User: The target is a bacterial nucleotidyltransferase: MSQLNTDYYARCIATLDKAFTTLKHLTSDDDLYDIYRAACVKEFEIILEQTGKLLKKCLKPYFASSKQVDQLNFKDVFRYAAKHGLLELAEAERWLQYRDNRNDTAHDYGAGFADDTLVLLPQFIQDAYRVNEVIKNQP

The starting nanobody, numbered sequentially along its chain, is: EVQLVESGGGLVQPGRSLTLSCAASGFTVSLVAMGWYRQAPGKQRELVAAILGGYTRYADSVKGRFTISRDNAKNSIYLQMNSLRPEDTALYYCAAAGLDDGKRYWGQGTQVTVSS

This is the structural model for those sequences.
């Protein structure tokens, strides 16, 4: 099996980071604001999904079988990551909150829910970079 | 030295198609938001379509008929306009936003006229 590849994950984080930085320099009445906001929301969703998948793979050594790991739901992935020291507890709690926001955003792409996601992005981007480093440093 | 040059406009009959092109220089089109705008006589300029990376947006009046695309090798964007209607008659502009200088850039425009 290939070594765990994080290139796509890292590119998604960089894309979000750049899109969000650009968005901060636009006013909300700019007619291109909405496409940057949509990119930020979509990258947030992609990164969140990929984080769960990659951390689940990092958890395999702590379980008796791959089947047990494969059955973990998203929130359990982060709880076990904290339990085994891959993430700090506060970090894991933030990822659970990001998951809850993603569910709201996925059901409504209106401006209000997208704006709620944007509030999370400064910390989310830092947390995503941190997880990328954790994953890269796994044996 | 940022430049946007539109081409491909013309006179066409209703129901026909046109492809507009916008060649960019001075920046890389894949890294910023690019868009097509139009301005009909006596009306305000309106966004028709936008592209940023793999994400696209369209005005409701053109959904299903117009397609924005990007060719990174030619540093260009395109607007494929199908099923043209007289109300699509306008001066069409290419625009870029999100460059590091914070400025919005515009082309000179290419005229599309849809008439019998």
């Amino acid at each position: 099996m290939s070594q765990l590849n994080t290139d796509y994950y890292a590119r998604c984080i960089a894309t979000l980071d750049k899109a969000f930085t650009t968005l901060k320099h636009l006013t909300s009445d700019d007619d291109l604001y909405d496409i940057y906001r949509a990119a930020c929301v979509k990258e947030f969703e992609i990164i969140l999904e990929q984080t769960g998948k990659l951390l689940k793979k990092c958890l395999k050594p702590y379980f008796a079988s791959s089947k047990q790991v494969d059955q973990l739901n998203f929130k359990d992935v982060f709880r076990y990551a904290a339990k085994h020291g891959l993430l700090e507890l506060a970090e894991a709690e933030r990822w659970l909150q990001y998951r809850d926001n993603r569910n709201d955003t996925a059901h409504d792409y209106g401006a209000g829910f997208a704006d709620d996601t944007l509030v999370l992005l400064p910390q989310f981007i830092q947390d995503a970079y941190r997880v990328n480093e954790v994953i890269k440093n796994q044996p | 030295e940022v430049q946007l040059v539109e081409s491909g406009g013309g006179l066409v009959q209703p129901g026909r198609s046109l492809t507009l092109s916008c060649a960019a220089s001075g920046f890389t089109v894949s890294l910023v938001a690019m868009g097509w705008y139009r301005q009909a006589p006596g009306k305000q300029r309106e966004l028709v379509a936008a592209i940023l990376g793999g994400y696209t947006r369209y005005a409701d009046s053109v959904k299903g008929r117009f397609t924005i695309s990007r060719d990174n090798a030619k540093n260009s964007i395109y607007l494929q306009m199908n099923s043209l209607r007289p109300e699509d008659t306008a001066l069409y502009y290419c625009a870029a936003a999100g460059l590091d200088d914070g400025k919005r850039y515009w082309g000179q425009g290419t005229q599309v006229t849809v008439s019998s």

Expert: All structures and outcomes here are computed predictions, not measurements.

User: Explain what A33->R does to the nanobody's binding.

Expert: A33, in CDR1, rests against target Y36 and makes a backbone hydrogen bond to it. The replacement is predicted to impair binding. No reliable pose emerges, but a long, charged arginine plausibly fits poorly beside that aromatic ring. The starting design remains the current lead.

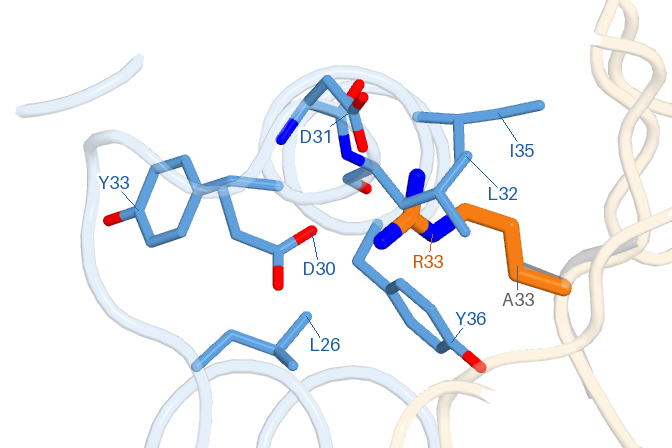
A33->R overlaid on the earlier pose near target L32, I35 and Y36, with the old side chain gray, the new one orange and target residues blue. The close-ups each come from a single predicted structure, whose polar contacts are dashed; only those that persist from model to model count as bonds in the text.

User: Is Y55->F likely to make the binder stickier?

Expert: Y55, in CDR2, lies against target A39 and K42. Predicted binding is essentially unchanged. Phenylalanine keeps those neighbors and adds target I35 and A38, while binder R57 gains a salt bridge to target D34. The hydroxyl seems dispensable, but the current lead keeps tyrosine.

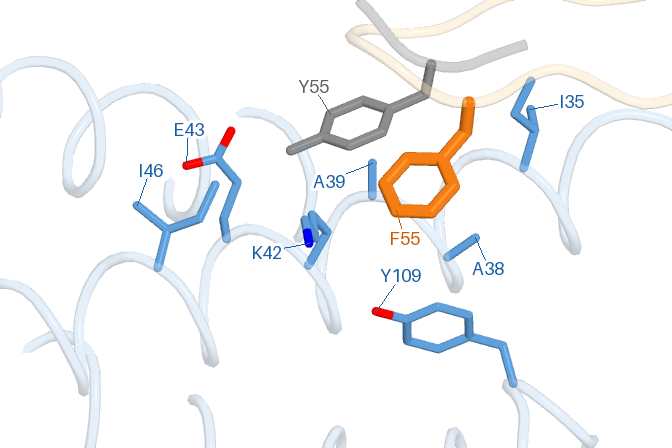
Y55->F beside target I35, A38, A39 and K42.

User: Does combining Y55->F with G98->L cost any binding?

Expert: Y55 contacts target A39 and K42, while G98, in CDR3, grazes target T22 and Y36. Binding is predicted to hold. F55 now meets target I35 and A38, L98 only brushes target T22, and binder L99 settles against target K18, T22 and Y36. The contacts appear to shift without net benefit, and neither replacement is kept.

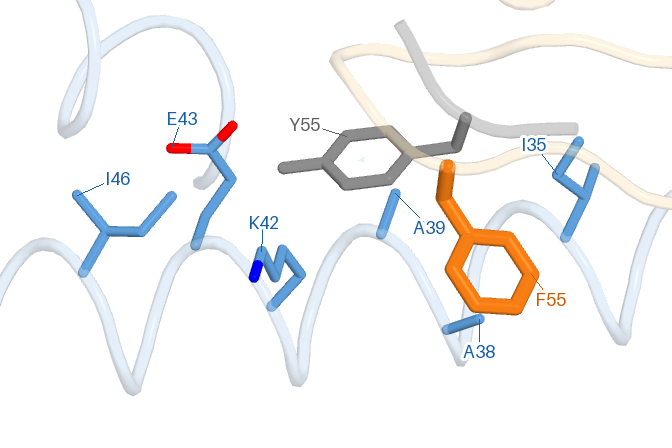
Y55->F in the paired variant, with target I35, A38, A39 and K42.

User: Could V32->R with R57->N boost affinity?

Expert: Binder V32, in CDR1, lightly touches target Y36, and R57, in CDR2, leans on target I35. Predicted affinity stays about level. The variant's pose is uncertain, however, so the result is tentative and contacts cannot explain it. Neither replacement is carried forward.

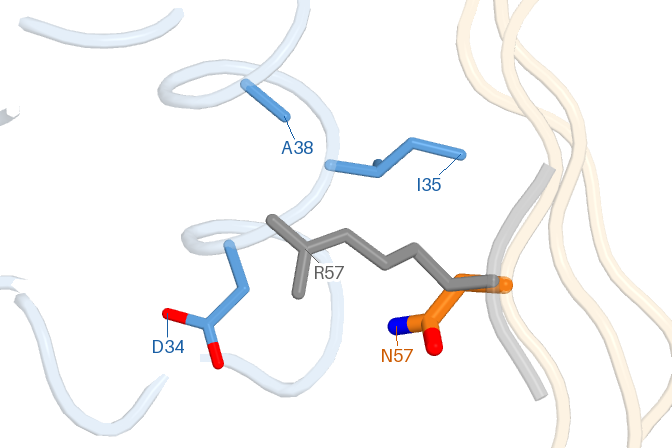
R57->N near target D34, I35 and A38.

User: What does T56->I do to binding?

Expert: T56, in CDR2, has only a glancing contact with target I35. The replacement greatly enhances predicted binding, and this variant becomes the current lead. Isoleucine itself makes no lasting target contact. Elsewhere, binder G54 gains a backbone hydrogen bond to target E43, binder A33 loses its hydrogen bond to target Y36, and framework Y37 loses its hydrogen bond and packing with target D31. Isoleucine may alter how CDR2 sits, though the contacts alone do not explain so large a gain.

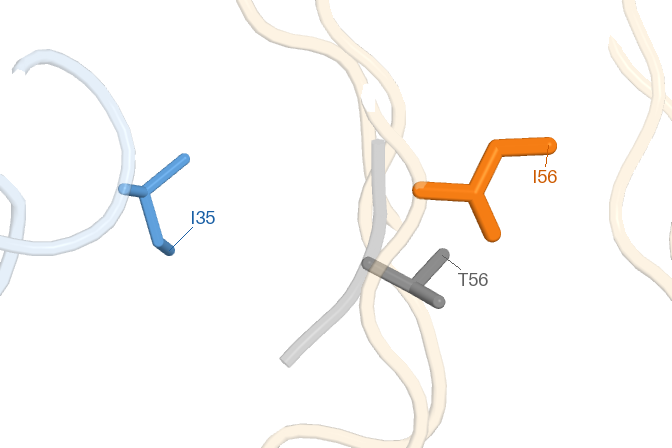
T56->I with target I35.

User: Is R57->K likely to tighten the binder's grip?

Expert: In the current lead, R57 lies against target D34 and I35. Binding is expected to stay about the same. Lysine only skims target I35, while binder S30 gains a backbone hydrogen bond to target T15 and binder L31 meets target A14. Those CDR1 gains may offset the reduced packing. Arginine stays.

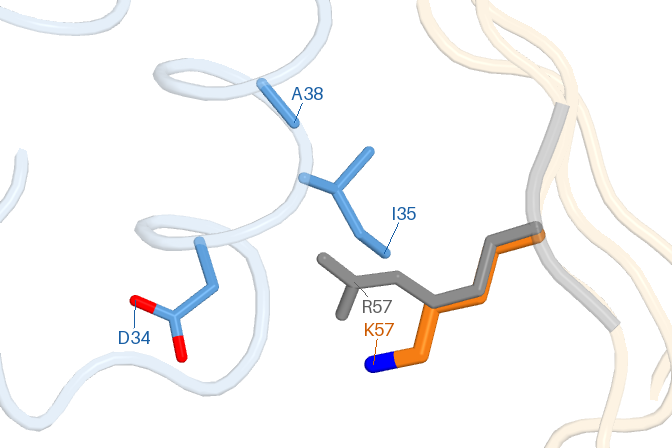
R57->K beside target D34, I35 and A38.

User: Is there a binding cost to A33->L together with G102->I?

Expert: A33 sits against target Y36, and G102, in CDR3, has no stable target contact. The pair gains predicted binding and joins I56 in the current lead. L33 reaches target L32, I35 and Y36, while I102 still has no consistent partner. Binder S30 adds a backbone hydrogen bond to target T15, and binder L31 contacts target A14 and T15. Leucine plausibly covers the hydrophobic patch more fully than alanine, but the two replacements' contributions cannot be separated.

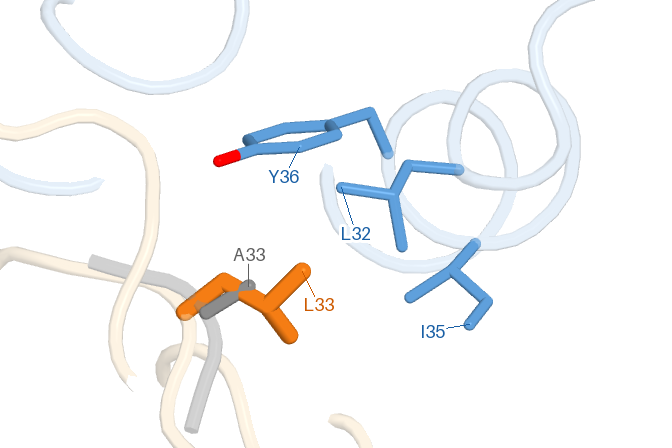
A33->L with target L32, I35 and Y36.

User: Could L31->D with L33->R strengthen binding?

Expert: In CDR1, L31 touches target A14 and T15, and L33 covers target L32, I35 and Y36. The pair is predicted to reduce binding sharply and is dropped. No dependable pose is available. Both replacements put a charge where a leucine makes close contact, so the cost of stripping water from charged groups is a likely cause.

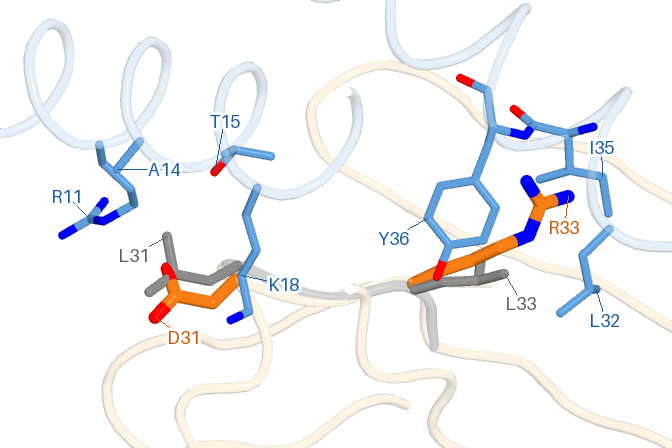
L31->D and L33->R overlaid on the earlier pose near target A14, T15, L32, I35 and Y36.

User: Explain how D100->E affects binding.

Expert: D100, in CDR3, forms a salt bridge with target K18. The replacement leaves predicted binding about unchanged. The longer glutamate holds no steady contact, but binder L99 gains a backbone hydrogen bond to the same lysine, which may compensate. The current lead keeps D100.

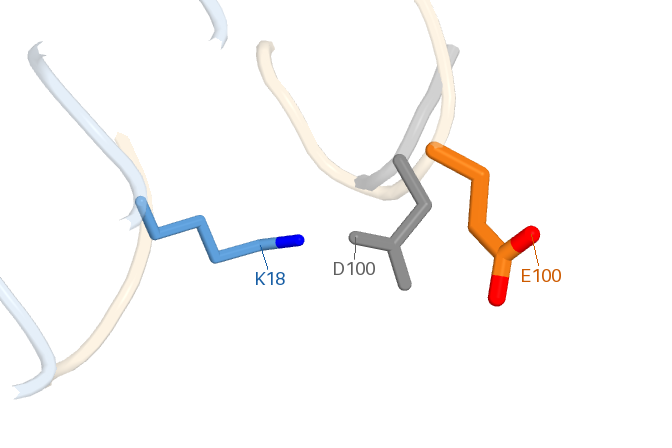
D100->E near target K18.

User: Would L99->D with D100->W make the binder stickier?

Expert: L99, also in CDR3, just brushes target K18, the salt-bridge partner of D100. The variant is predicted to be less sticky and is set aside. D99 takes over the salt bridge and W100 lies against target H25, but binder A97 and G98 both lose their backbone hydrogen bonds to target Y36. The loop may be giving up better contacts than it gains.

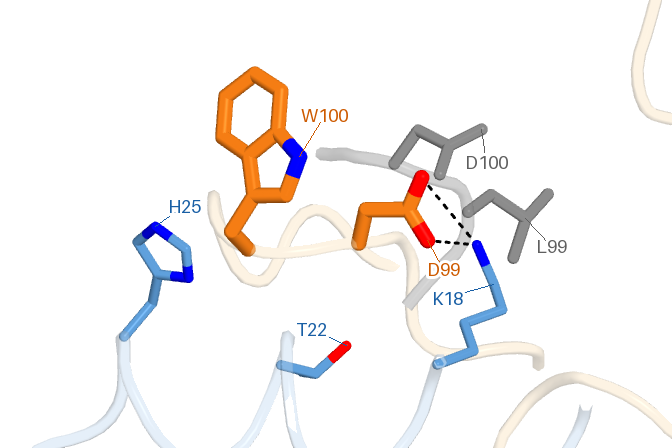
L99->D and D100->W with target K18, T22 and H25, the earlier binder overlaid on the new pose.

User: Does D100->S cost us anything in binding?

Expert: This removes the charge that pairs D100 with target K18. No cost is predicted. Serine finds no lasting partner, and the backbone of binder L99 again hydrogen bonds to that lysine. Together with the glutamate result, this suggests the salt bridge is replaceable. The current lead is unchanged.

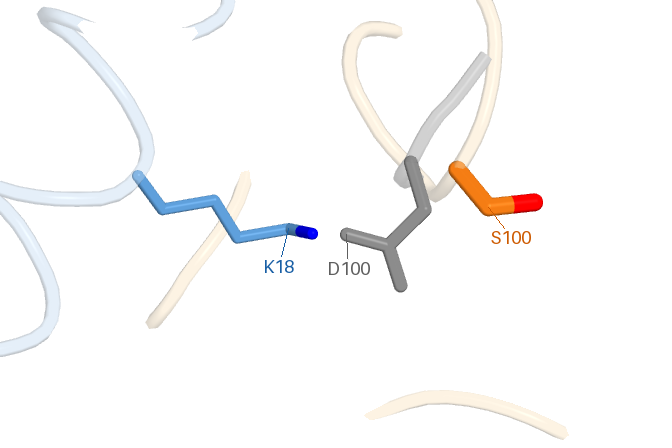
D100->S near target K18.

User: Could G54->L with R57->H boost affinity?

Expert: In CDR2, G54 makes a backbone hydrogen bond to target E43, and R57 rests on target I35. Predicted affinity falls, so neither is kept. Both contacts survive, and L54 adds packing against target K42, E43 and I46. Binder G98 gains a backbone hydrogen bond to target K18, and binder D101 meets target H25. However, binder S30 and L31 lose their hold on target A14 and T15, which may outweigh the additions.

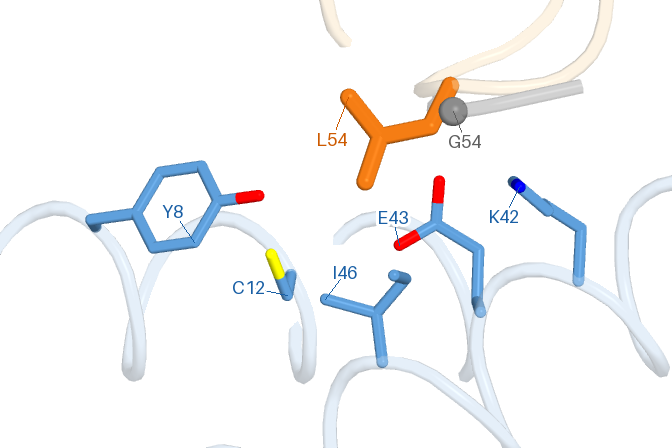
G54->L with target K42, E43 and I46.

User: What do L33->A and A97->Q together do to binding?

Expert: L33 spans target L32, I35 and Y36, while A97, in CDR3, makes a backbone hydrogen bond to that tyrosine. The pair severely impairs predicted binding and is discarded. A33 reaches only target Y36. Q97 keeps the hydrogen bond and touches target L32, but binder G98 switches its backbone bond from target Y36 to K18, and binder D100 loses its salt bridge. Reduced hydrophobic coverage and a disturbed CDR3 could both contribute.

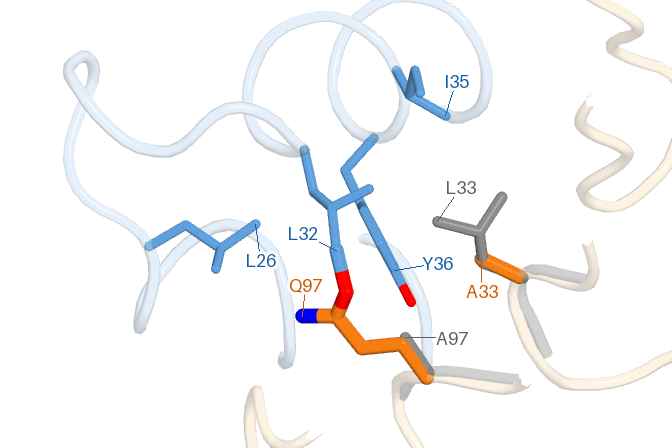
L33->A and A97->Q with target L26, L32, I35 and Y36.

User: Is L52->R with R104->P likely to make the binder stickier?

Expert: L52, in CDR2, contacts target Y36 and A39. R104, in CDR3, forms a salt bridge with target D31 and lies against target L32. The variant is predicted to be far less sticky and is not kept. Its pose is unresolved, but arginine brings charge to a largely nonpolar spot, while proline cannot form the salt bridge and constrains the backbone. Either could be responsible.

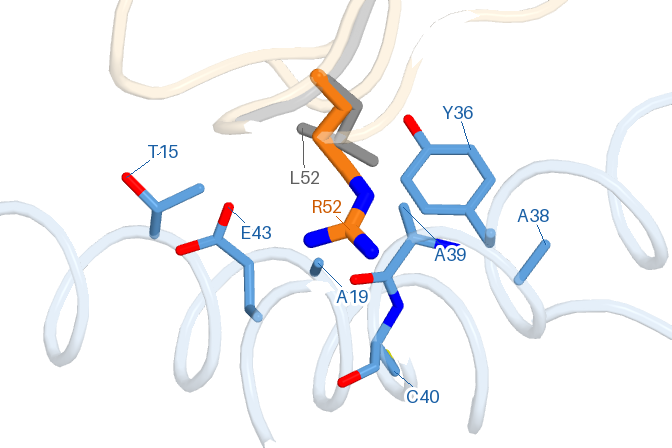
L52->R overlaid on the earlier pose near target Y36, A39 and E43.

User: Does R104->K sacrifice any binding?

Expert: R104 pairs with target D31 and leans on target L32. Binding is expected to hold. Lysine preserves both contacts, suggesting that a positive charge on a long side chain is sufficient here. With no gain, the current lead retains arginine.

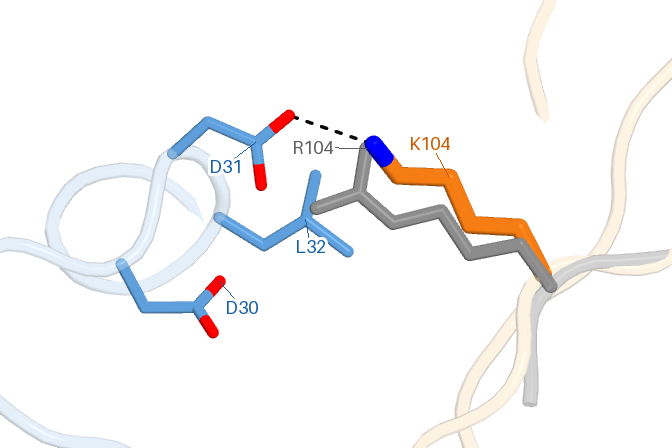
R104->K beside target D30, D31 and L32.

User: Could L33->I with L52->T improve binding?

Expert: L33 covers target L32, I35 and Y36, and L52 meets target Y36 and A39. Predicted binding drops steeply, and both leucines stay. There is no trustworthy pose to inspect. Both new side chains branch close to the backbone, and threonine is also shorter and more polar, so the fit around target Y36 may suffer. Neither can be blamed individually.

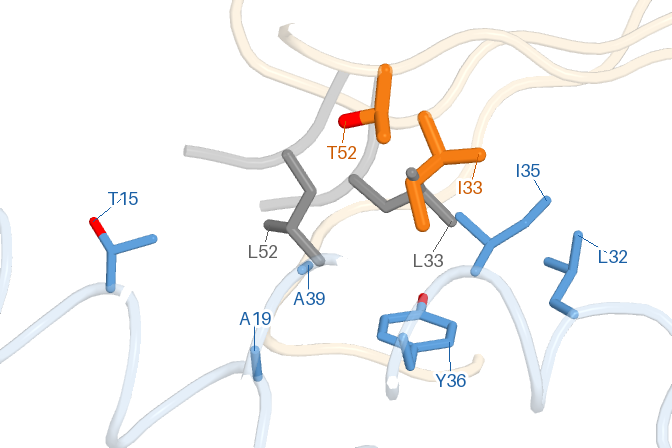
L33->I and L52->T with target L32, I35, Y36 and A39.

User: Explain what G54->E does to binding.

Expert: G54 engages target E43 through a backbone hydrogen bond. The replacement leaves predicted binding about the same and is not adopted. Glutamate keeps that bond, hydrogen bonds to target Y8, and lies against target Y8, K42 and I46. Placing a negative charge near target E43 may cancel the benefit of these added contacts.

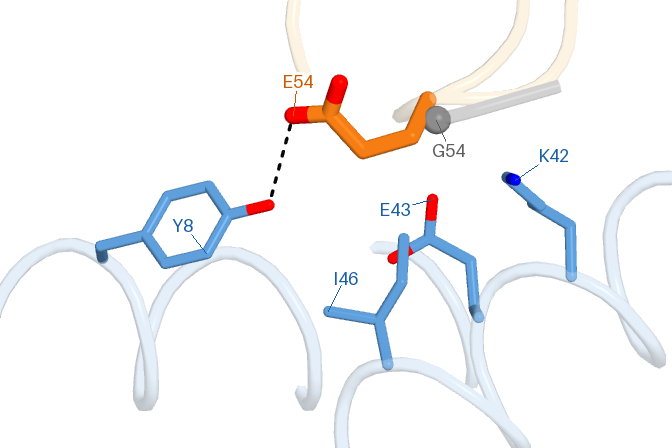
G54->E with target Y8, K42, E43 and I46.

User: Which design is best overall?

Expert: The variant carrying A33->L, T56->I and G102->I is predicted to bind far better than the starting nanobody, with a confidently modelled interface. Its sequence is: EVQLVESGGGLVQPGRSLTLSCAASGFTVSLVLMGWYRQAPGKQRELVAAILGGYIRYADSVKGRFTISRDNAKNSIYLQMNSLRPEDTALYYCAAAGLDDIKRYWGQGTQVTVSS

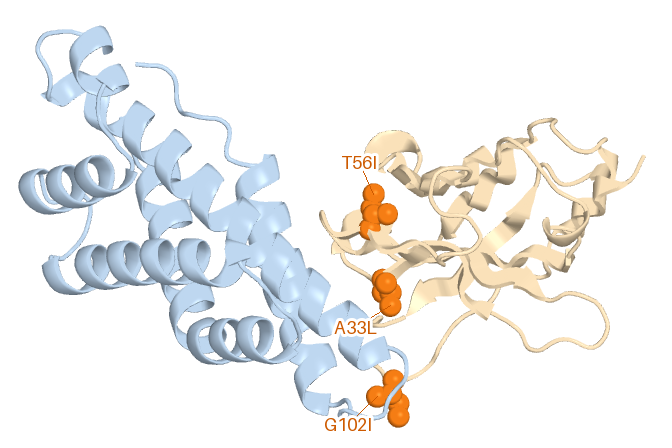
The final complex, with the target pale blue, the binder pale orange and the side chains from A33->L, T56->I and G102->I as orange spheres.

User: What does this target want from a binder?

Expert: The predictions favor hydrophobic coverage of the target's helical surface at L32, I35, Y36 and A39. Binder leucines at 33 and 52 supply it, alongside an aromatic ring at 55, where tyrosine and phenylalanine fare alike in the starting design. Isoleucine at binder position 56 gives the clearest individual gain, apparently indirectly, while the contribution of I102 remains unknown.

Around that core, the favored design sets binder L31 against target A14 and T15, and binder V32 against target K18. Backbone hydrogen bonds link binder S30 to target T15, G54 to target E43, and A97 and G98 to target Y36. Arginine or lysine at binder position 104 suits target D31, and position 100 tolerates glutamate or serine.

The predictions argue against arginine at binder position 33. With less certainty, because the replacements come in pairs, they also disfavor charge at 31 or 52, smaller or differently branched side chains at 33 and 52, and proline at 104. They favor preserving the CDR1 contacts and the CDR3 backbone bonds to target Y36 over adding contacts at their expense.